Engineer: The target is the GatB/YqeY domain-containing protein from an Armatimonadota bacterium.
Target sequence: MSIYSQIQADMVAALKARDSERRAALSFLFSELKAVAVEKGDRTDLPDTDATSVLQKQKKSLDETLKSAEDGNREDLATKTRYEIALIGEYLPQAPSEQEVDAVVRAVIADMNATSMRDMGKVMAEVSHRLAGVDKSVLSGVVKKLLA
Starting binder: SEEERARKIFAMQIELDYVKRLIEINQALLINATESSLKNTKDDIRKVKILLKQLGKGIPEELKEEYEKLKKELLELEKQHEEKVKEKKAQ

A model of the two together, with the target as the first chain:
């Protein structure tokens, strides 16, 4: 089930449970996802790569909102914003462990018979594809270490 | 049918939730207003105005109190935004 569909289903469930705080937070998240889905021509779903990008951008905006609310002693707004940031984390892919990243990079290097930094571009393209959501600087560091 | 009406009310509730949160986010961002954030707040106010106008064309009784409250909150946000714009020009 896609992130888009999960958020939509959880929003409906929160409404049925009369959990207005959770419904309101999910409504906010879903409305941003739906706007992108409509723009891409399919209001019924959004690929997880796009949904992840939207949620990550939304989290960055909420981090700024949180700082402003805290600076202004607006604890009411800060509490809502912290809830939304935590909620976004429930839907973002869990970051793979260092061991999992290492294993994938080693497998890619072996599959491609990569032996040197000249192969860096090919390895990074495949590793980034398999480990979507991991920071490219983290991936590049591991690849450089293992190609040495 | 009753099911169609319930789905309409739910869809409108989702839109009201979004409007409310946009207003609140921009209230927070006005505290540490920058030239860039003031421009974004202006755009969000415009978006909220359009959404509330569309919602007002068929707002069911179940949501009318929340709808009217949000209209008042938008007017207050707009006033606060104008005051912040004047402050930045005076500096």
Throughout this discussion, the structures and the effects on binding are inferred by computation; none of them has been observed in an experiment.

Engineer: The first variant makes two replacements in the binder's helix 1, Ile25 to Met and Ile31 to Leu. What do the old residues touch, and what happens?

Analyst: Ile25 rests against the target's Phe28, Leu62 and Thr65, and Ile31 sits by the target's Gly72. Computed binding goes down, so the starting design remains the running best. Met25 keeps the same three neighbours, while Leu31 adds the target's Arg74 to Gly72. The binder's unchanged Leu22 also gains contact with target Phe28. The contacts don't explain the loss, and the pair can't be separated here.

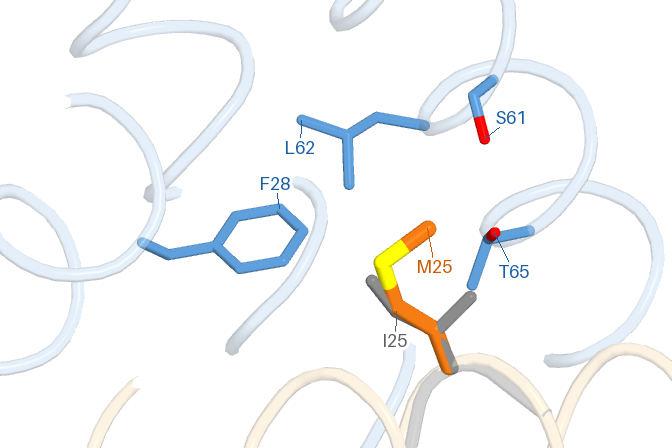
Ile25 to Met in the binder, with the old side chain in gray, the new one in orange and the target's Phe28, Ser61, Leu62 and Thr65 in blue. Here and below, any dashes link polar atoms that lie close in one sampled model; the text follows the consensus of the predictions, so the two can differ.

Engineer: Next come Gln13 to Trp and Arg21 to Thr, both in helix 1. Gln13 lies along the target's Arg23. What does Arg21 do?

Analyst: A good deal: it lies over target Phe28, hydrogen-bonds to target Thr81 and forms a salt bridge with target Glu84. With both replacements, computed binding drops sharply, and the running best stays put. The model no longer places this variant on the target with any confidence, so there are no new contacts to read. Threonine is short and uncharged, so losing the ion pair probably matters, but the bulky Trp13 may share the blame.

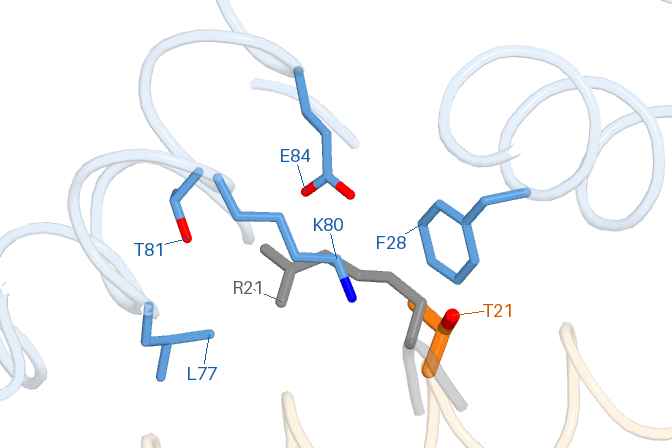
Arg21 to Thr in the binder, with the target's Phe28, Leu77, Lys80, Thr81 and Glu84.

Engineer: What if that same Arg21 becomes Lys instead? The positive charge would survive.

Analyst: The old contacts are the ones just described: target Phe28, Thr81 and Glu84. Computed binding still goes down, and the variant is set aside. Lys21 keeps the salt bridge with target Glu84 and the contact with Phe28, but the hydrogen bond to Thr81 disappears. The binder's Glu24 also loses some contact with target Lys80. Lysine has fewer hydrogen-bonding groups than arginine, which is a likely reason it can't serve both partners.

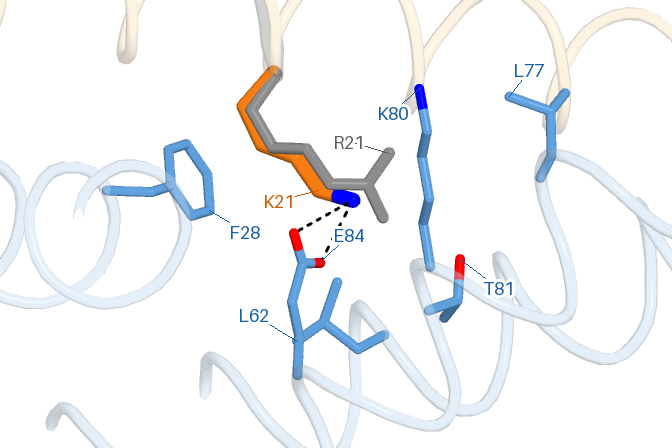
Arg21 to Lys in the binder, with the target's Phe28, Leu62, Leu77, Lys80, Thr81 and Glu84.

Engineer: Then Asn32 to His, in the loop just after helix 1. What is Asn32 holding?

Analyst: It touches the target's Ser68 and Asp71 and hydrogen-bonds to Asp71. On replacement, computed binding falls a long way, leaving the running best unchanged. His32 still meets target Ser68 but has lost Asp71 altogether, and the binder's Ala28 no longer reaches target Ala69. The larger ring probably doesn't fit where the compact amide did.

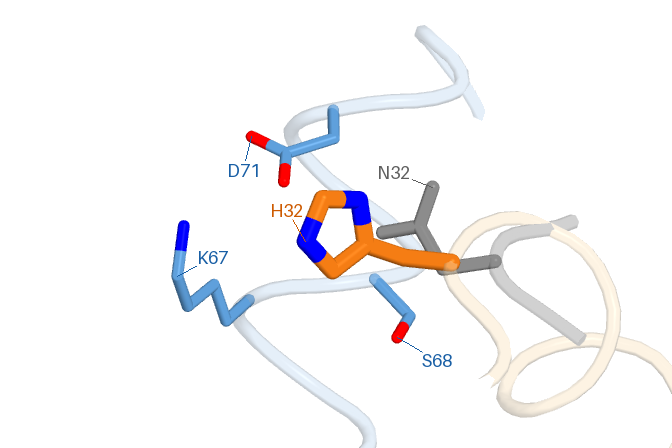
Asn32 to His in the binder, with the target's Lys67, Ser68 and Asp71.

Engineer: Now Ile25 to Met again, this time with Ala28 to Val one turn further along helix 1. Ile25 has its three target neighbours, Phe28, Leu62 and Thr65, and Ala28 sits against target Ala69.

Analyst: Computed binding holds about level, which isn't enough to carry the variant forward. Met25 keeps its neighbours, and Val28 now touches the target's Thr65, Ser68, Ala69 and Leu77. Against that, the binder's Asp17 loses contact with target Ala24, and its Glu24 with target Lys80. The extra nonpolar surface of valine may be offset by those losses.

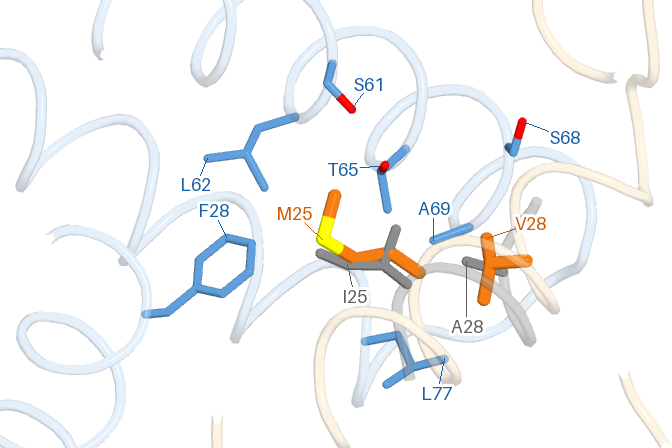
Ile25 to Met and Ala28 to Val in the binder, with the target's Phe28, Ser61, Leu62, Thr65, Ser68, Ala69 and Leu77.

Engineer: The next variant puts a charge in a greasy spot: Ile14 to Asp, together with Leu22 to Tyr, both in helix 1.

Analyst: Ile14 lies against the target's Met11 and Ser27, while Leu22 only grazes target Phe28. Computed binding goes down, and the running best is kept. Asp14 forms a salt bridge with target Arg23, but the binder's Asp17 loses its own bridge to that same arginine. Tyr22 covers target Phe28 and hydrogen-bonds to target Glu32. One reading is that the ion pair has merely moved while the nonpolar contact with Met11 is gone, though the two replacements came together.

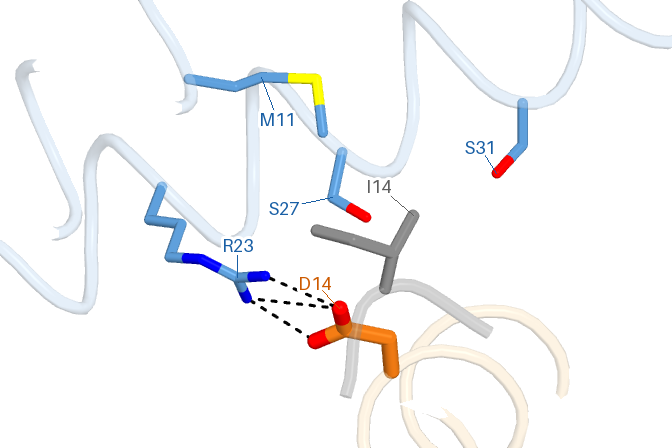
Ile14 to Asp in the binder, with the target's Met11, Arg23, Ser27 and Ser31.

Engineer: Ile31 to Lys, then, near the end of helix 1 and on its own. The old residue touches only target Gly72, correct?

Analyst: Yes. Computed binding stays about where it was, and the variant is not adopted. Lys31 comes near target Arg74, a like charge. Elsewhere the changes are mixed: the binder's Ala28 gains a hydrogen bond from its backbone to target Ser68, but Ile14 loses its contacts with target Met11 and Ser27, and Asp17 its salt bridge with target Arg23. The old isoleucine contact was small, which may be why a charged residue is tolerated.

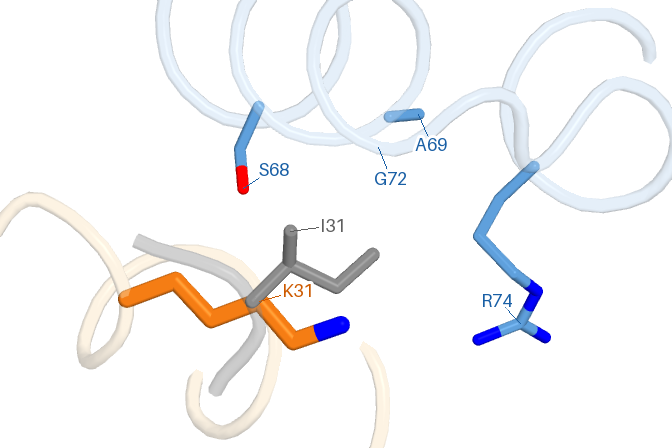
Ile31 to Lys in the binder, with the target's Ser68, Ala69, Gly72 and Arg74.

Engineer: Glu24 to Asp keeps the negative charge but shortens the side chain. What does helix 1 lose there, if anything?

Analyst: Glu24 touches the target's Leu77 and Lys80 and forms a salt bridge with Lys80. In the shorter version, computed binding goes down, and the running best stands. Asp24 still meets target Leu77, but both the contact and the salt bridge with Lys80 are missing. Aspartate is one carbon shorter, so it probably falls short of the lysine.

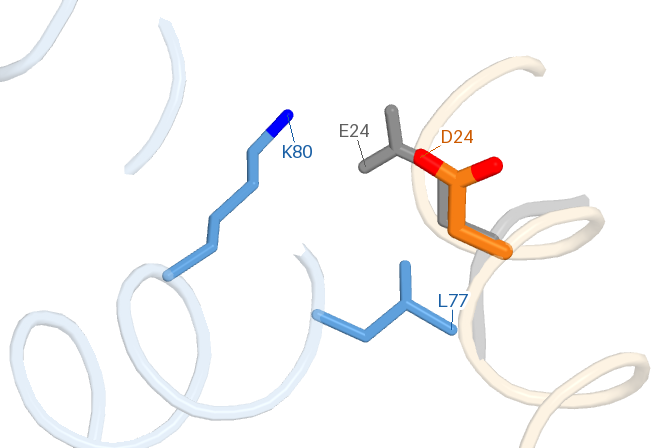
Glu24 to Asp in the binder, with the target's Leu77 and Lys80.

Engineer: Back to Arg21, now to Glu. That reverses the charge on a residue that pairs with target Glu84, bonds to Thr81 and covers Phe28.

Analyst: Computed binding drops steeply, and the variant is dropped. Glu21 keeps target Phe28 and finds a new salt bridge with target Lys80, but it now sits near Glu84 with the same charge, and the bond to Thr81 is lost. The binder's Glu24 also loses contact with target Lys80. Repulsion from Glu84 is a plausible cause, one the new bridge doesn't seem to repay.

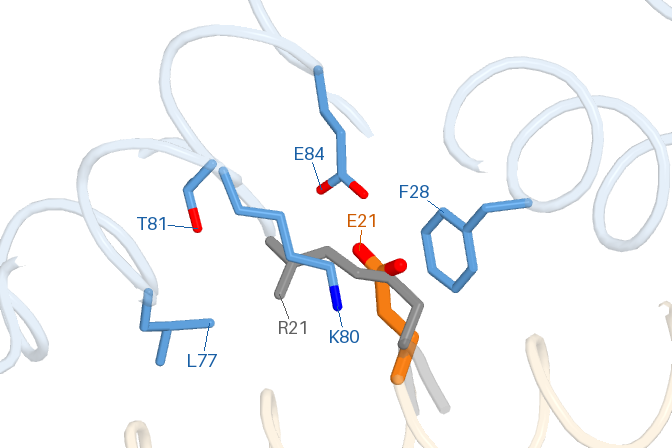
Arg21 to Glu in the binder, with the target's Phe28, Leu77, Lys80, Thr81 and Glu84.

Engineer: Asp17 to Pro comes with Ile31 to Lys. Asp17 is in the middle of helix 1. What does it contribute?

Analyst: It has a salt bridge with the target's Arg23, a hydrogen bond to Ser27, and contact with Ala24 and Ser27. Ile31 again has just target Gly72. Computed binding falls heavily, so nothing is carried forward. Pro17 retains only target Ala24, and Lys31 is again close to target Arg74. Lys31 alone left the prediction level, so the proline looks like the main problem: it has no charge to offer Arg23 and suits the inside of a helix poorly.

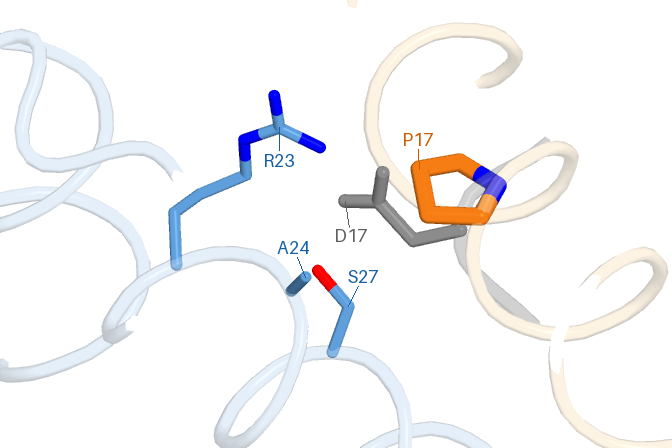
Asp17 to Pro in the binder, with the target's Arg23, Ala24 and Ser27.

Engineer: Ile25 to Leu, alone, swaps one nonpolar side chain for another of equal size. Its neighbours are the target's Phe28, Leu62 and Thr65.

Analyst: Computed binding goes down by a large margin, and the running best is unchanged. Leu25 touches the same three target residues, and the only recorded loss is the binder's Ala28 leaving target Ala69. The branching differs, so shape may matter here, but the contacts don't account for so large a fall.

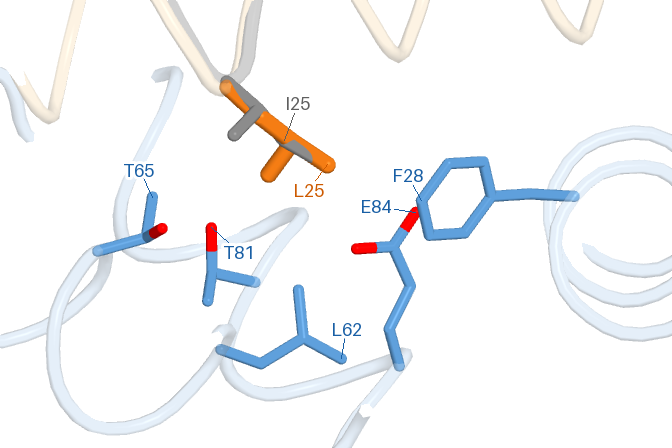
Ile25 to Leu in the binder, with the target's Phe28, Leu62, Thr65, Thr81 and Glu84.

Engineer: Glu24 again, now to Tyr. That trades its salt bridge with target Lys80 for an aromatic ring, with target Leu77 still nearby.

Analyst: Computed binding goes down here too, and the variant is left behind. Tyr24 touches the target's Leu77, Lys80 and Glu84 and hydrogen-bonds to Glu84. However, the binder's Arg21 loses its hydrogen bond to target Thr81, and Tyr18 its contact with target Glu32. The added contacts probably don't make up for the missing charge pair and the disturbed neighbours.

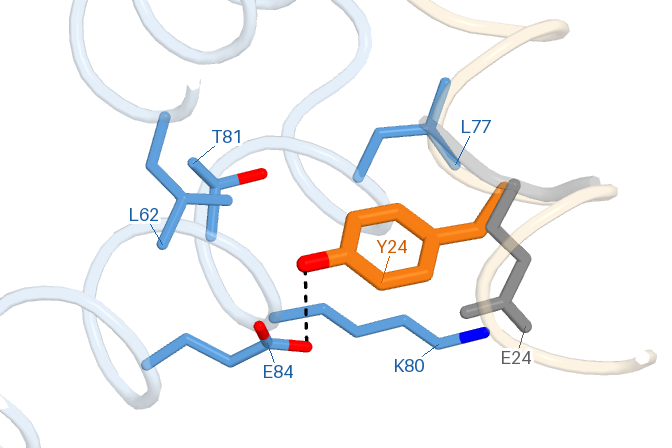
Glu24 to Tyr in the binder, with the target's Leu62, Leu77, Lys80, Thr81 and Glu84.

Engineer: Lys71 to Leu is in helix 3, away from the residues discussed so far. Does Lys71 touch the target?

Analyst: Not steadily. Computed binding goes up, and this variant becomes the running best. Leu71 doesn't touch the target steadily either. Elsewhere, the binder's Glu15 gains a hydrogen bond to target Ser31 and a salt bridge with target Lys34, and Leu22 meets target Phe28, while Asp17 loses its bridge to target Arg23. With no direct contact, the effect must be indirect; a nonpolar residue may suit the binder's own fold better, but the contacts can't show that.

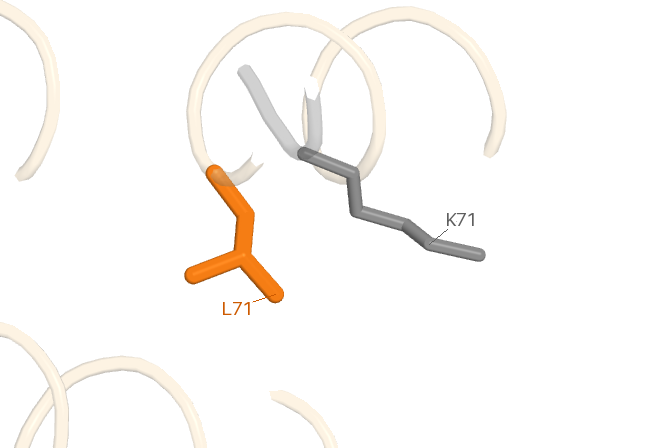
Lys71 to Leu, with the old binder laid onto the new pose; no target residue is close enough to be drawn.

Engineer: On that new background, Leu29 to Lys in helix 1 is combined with Gln54 to His in helix 2.

Analyst: Leu29 touches the target's Glu64 and Thr65, and Gln54 touches target Val38. Computed binding is essentially unchanged, so the Leu71 design remains the running best. Lys29 hydrogen-bonds to target Ser61, and His54 keeps Val38 while adding contact and a hydrogen bond with target Arg43. Meanwhile, the binder's Glu24, Ile25 and Asn32 each lose a contact. The new polar bonds and the lost contacts may roughly cancel.

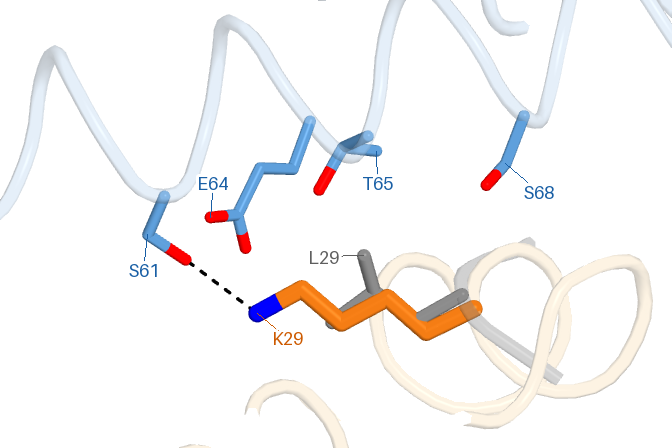
Leu29 to Lys in the binder, with the target's Ser61, Glu64, Thr65 and Ser68.

Engineer: Ile25 to Met returns, by itself this time and on the Leu71 background. Same old neighbours?

Analyst: The same: the target's Phe28, Leu62 and Thr65. Computed binding again barely moves, and the running best is retained. Met25 preserves all three contacts, though the binder's Ile31 loses target Ser68 and Gly72, and Asn32 loses its contact with Ser68. Methionine is flexible and nonpolar, which probably lets it fill much the same space.

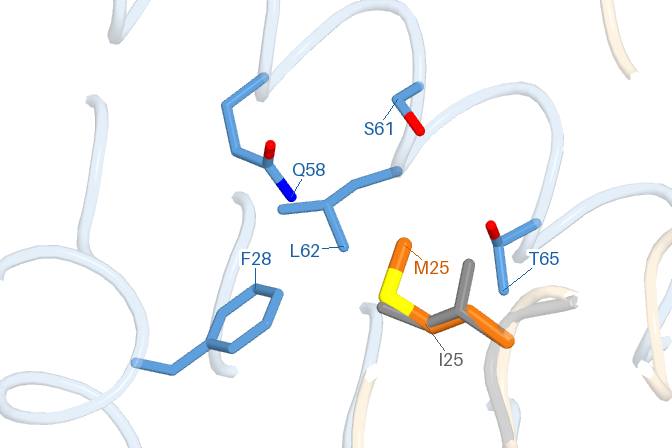
Ile25 to Met in the binder, with the target's Phe28, Gln58, Ser61, Leu62 and Thr65.

Engineer: Two replacements in helix 2 follow: Ser37 to Gln and Asn40 to His.

Analyst: Ser37 just brushes target Glu64, whereas Asn40 touches target Ser61 and hydrogen-bonds to Glu64. Computed binding goes down, and the running best holds. Gln37 has no more than the same light touch, His40 has no steady contact, and the whole pose shifts. The binder's Asp17 recovers its bridge to target Arg23, but Glu15 loses both Ser31 and Lys34. Loss of the Asn40 hydrogen bond is a likely factor, though the shift clouds the picture.

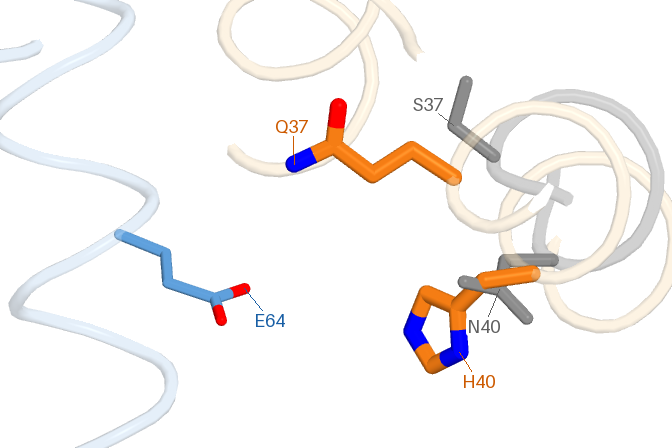
Asn40 to His and Ser37 to Gln, with the old binder laid onto the new pose and the target's Glu64.

Engineer: What about Ala28 to Ser, a small polar change in helix 1?

Analyst: In the running best, Ala28 lightly meets the target's Thr65, Ser68 and Leu77. Computed binding shows no real change, and the replacement is not kept. Residue 28 now hydrogen-bonds to target Ser68 through its backbone, not through the new hydroxyl. The binder's Glu24, Leu29 and Ile31 each lose a contact. Serine is nearly as small as alanine, which may be why so little changes.

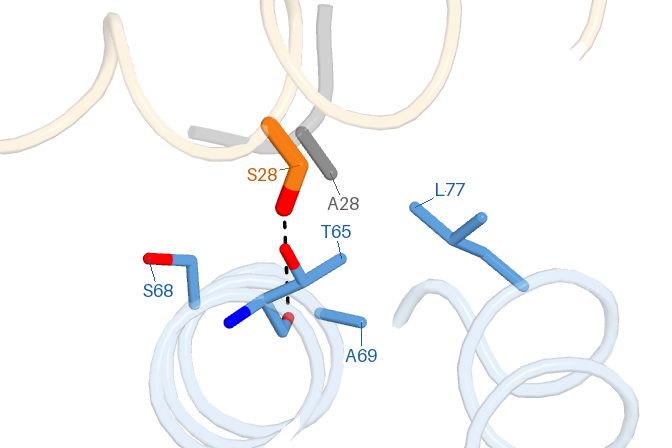
Ala28 to Ser in the binder, with the target's Thr65, Ser68, Ala69 and Leu77.

Engineer: Leu29 to Lys appears again, now with Glu15 to Leu, both in helix 1. Glu15 has the hydrogen bond to target Ser31 and the salt bridge with target Lys34; Leu29 has target Glu64 and Thr65.

Analyst: Computed binding goes up, and this variant becomes the running best. Lys29 again hydrogen-bonds to target Ser61, while Leu15 has no steady target contact. The binder's Asp17 regains its salt bridge with target Arg23, which may help, but the contacts given up by Glu15 leave the gain only partly explained. Neither replacement can be credited alone.

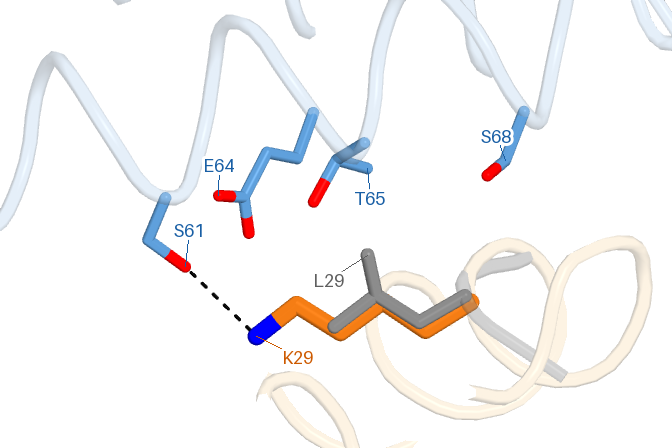
Leu29 to Lys in the binder, with the target's Ser61, Glu64, Thr65 and Ser68.

Engineer: Which design comes out on top overall?

Analyst: That last one, carrying Leu15, Lys29 and Leu71. Its computed binding is far above the starting design's, and its predicted interface is a confident one.
Best design: SEEERARKIFAMQILLDYVKRLIEINQAKLINATESSLKNTKDDIRKVKILLKQLGKGIPEELKEEYEKLLKELLELEKQHEEKVKEKKAQ

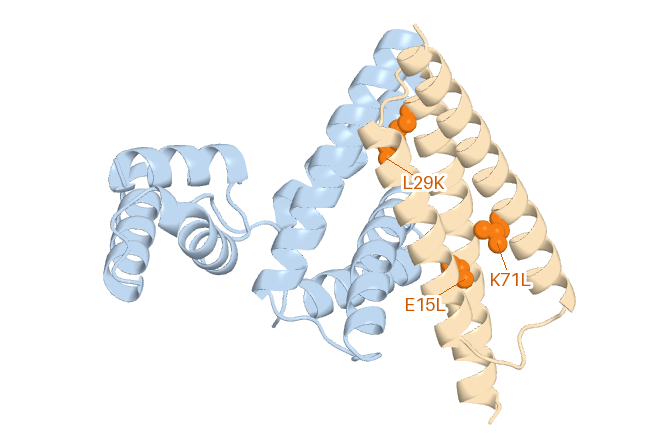
The whole complex, with the target in pale blue, the binder in pale orange and the side chains that differ from the start as orange spheres.

Engineer: What, then, does this target want from a binder?

Analyst: The predictions favor a helix 1 that matches the target's charges while keeping its nonpolar contacts. Position 21 wants arginine, for target Glu84 and Thr81: lysine is weaker and glutamate much worse. Position 24 wants glutamate, long enough to pair with target Lys80; aspartate and tyrosine both lose ground. Aspartate at 17 suits target Arg23, and proline there is best avoided.

Among the nonpolar positions, 25 favors isoleucine, with methionine close behind when tested alone and leucine surprisingly poor. Isoleucine at 14 looks worth keeping beside target Met11, though its aspartate replacement was tested only alongside Tyr22. Position 28 accepts small residues, and position 31 tolerates lysine.

In the loop, Asn32 should stay, to hold target Asp71. In helix 2, Asn40 is probably useful against target Glu64, with the doubt that it was changed together with Ser37. Lys29 can reach target Ser61, but its benefit is tied up with that of Leu15. Leu71 helps in the predictions without touching the target, a reminder that residues outside the interface can matter too.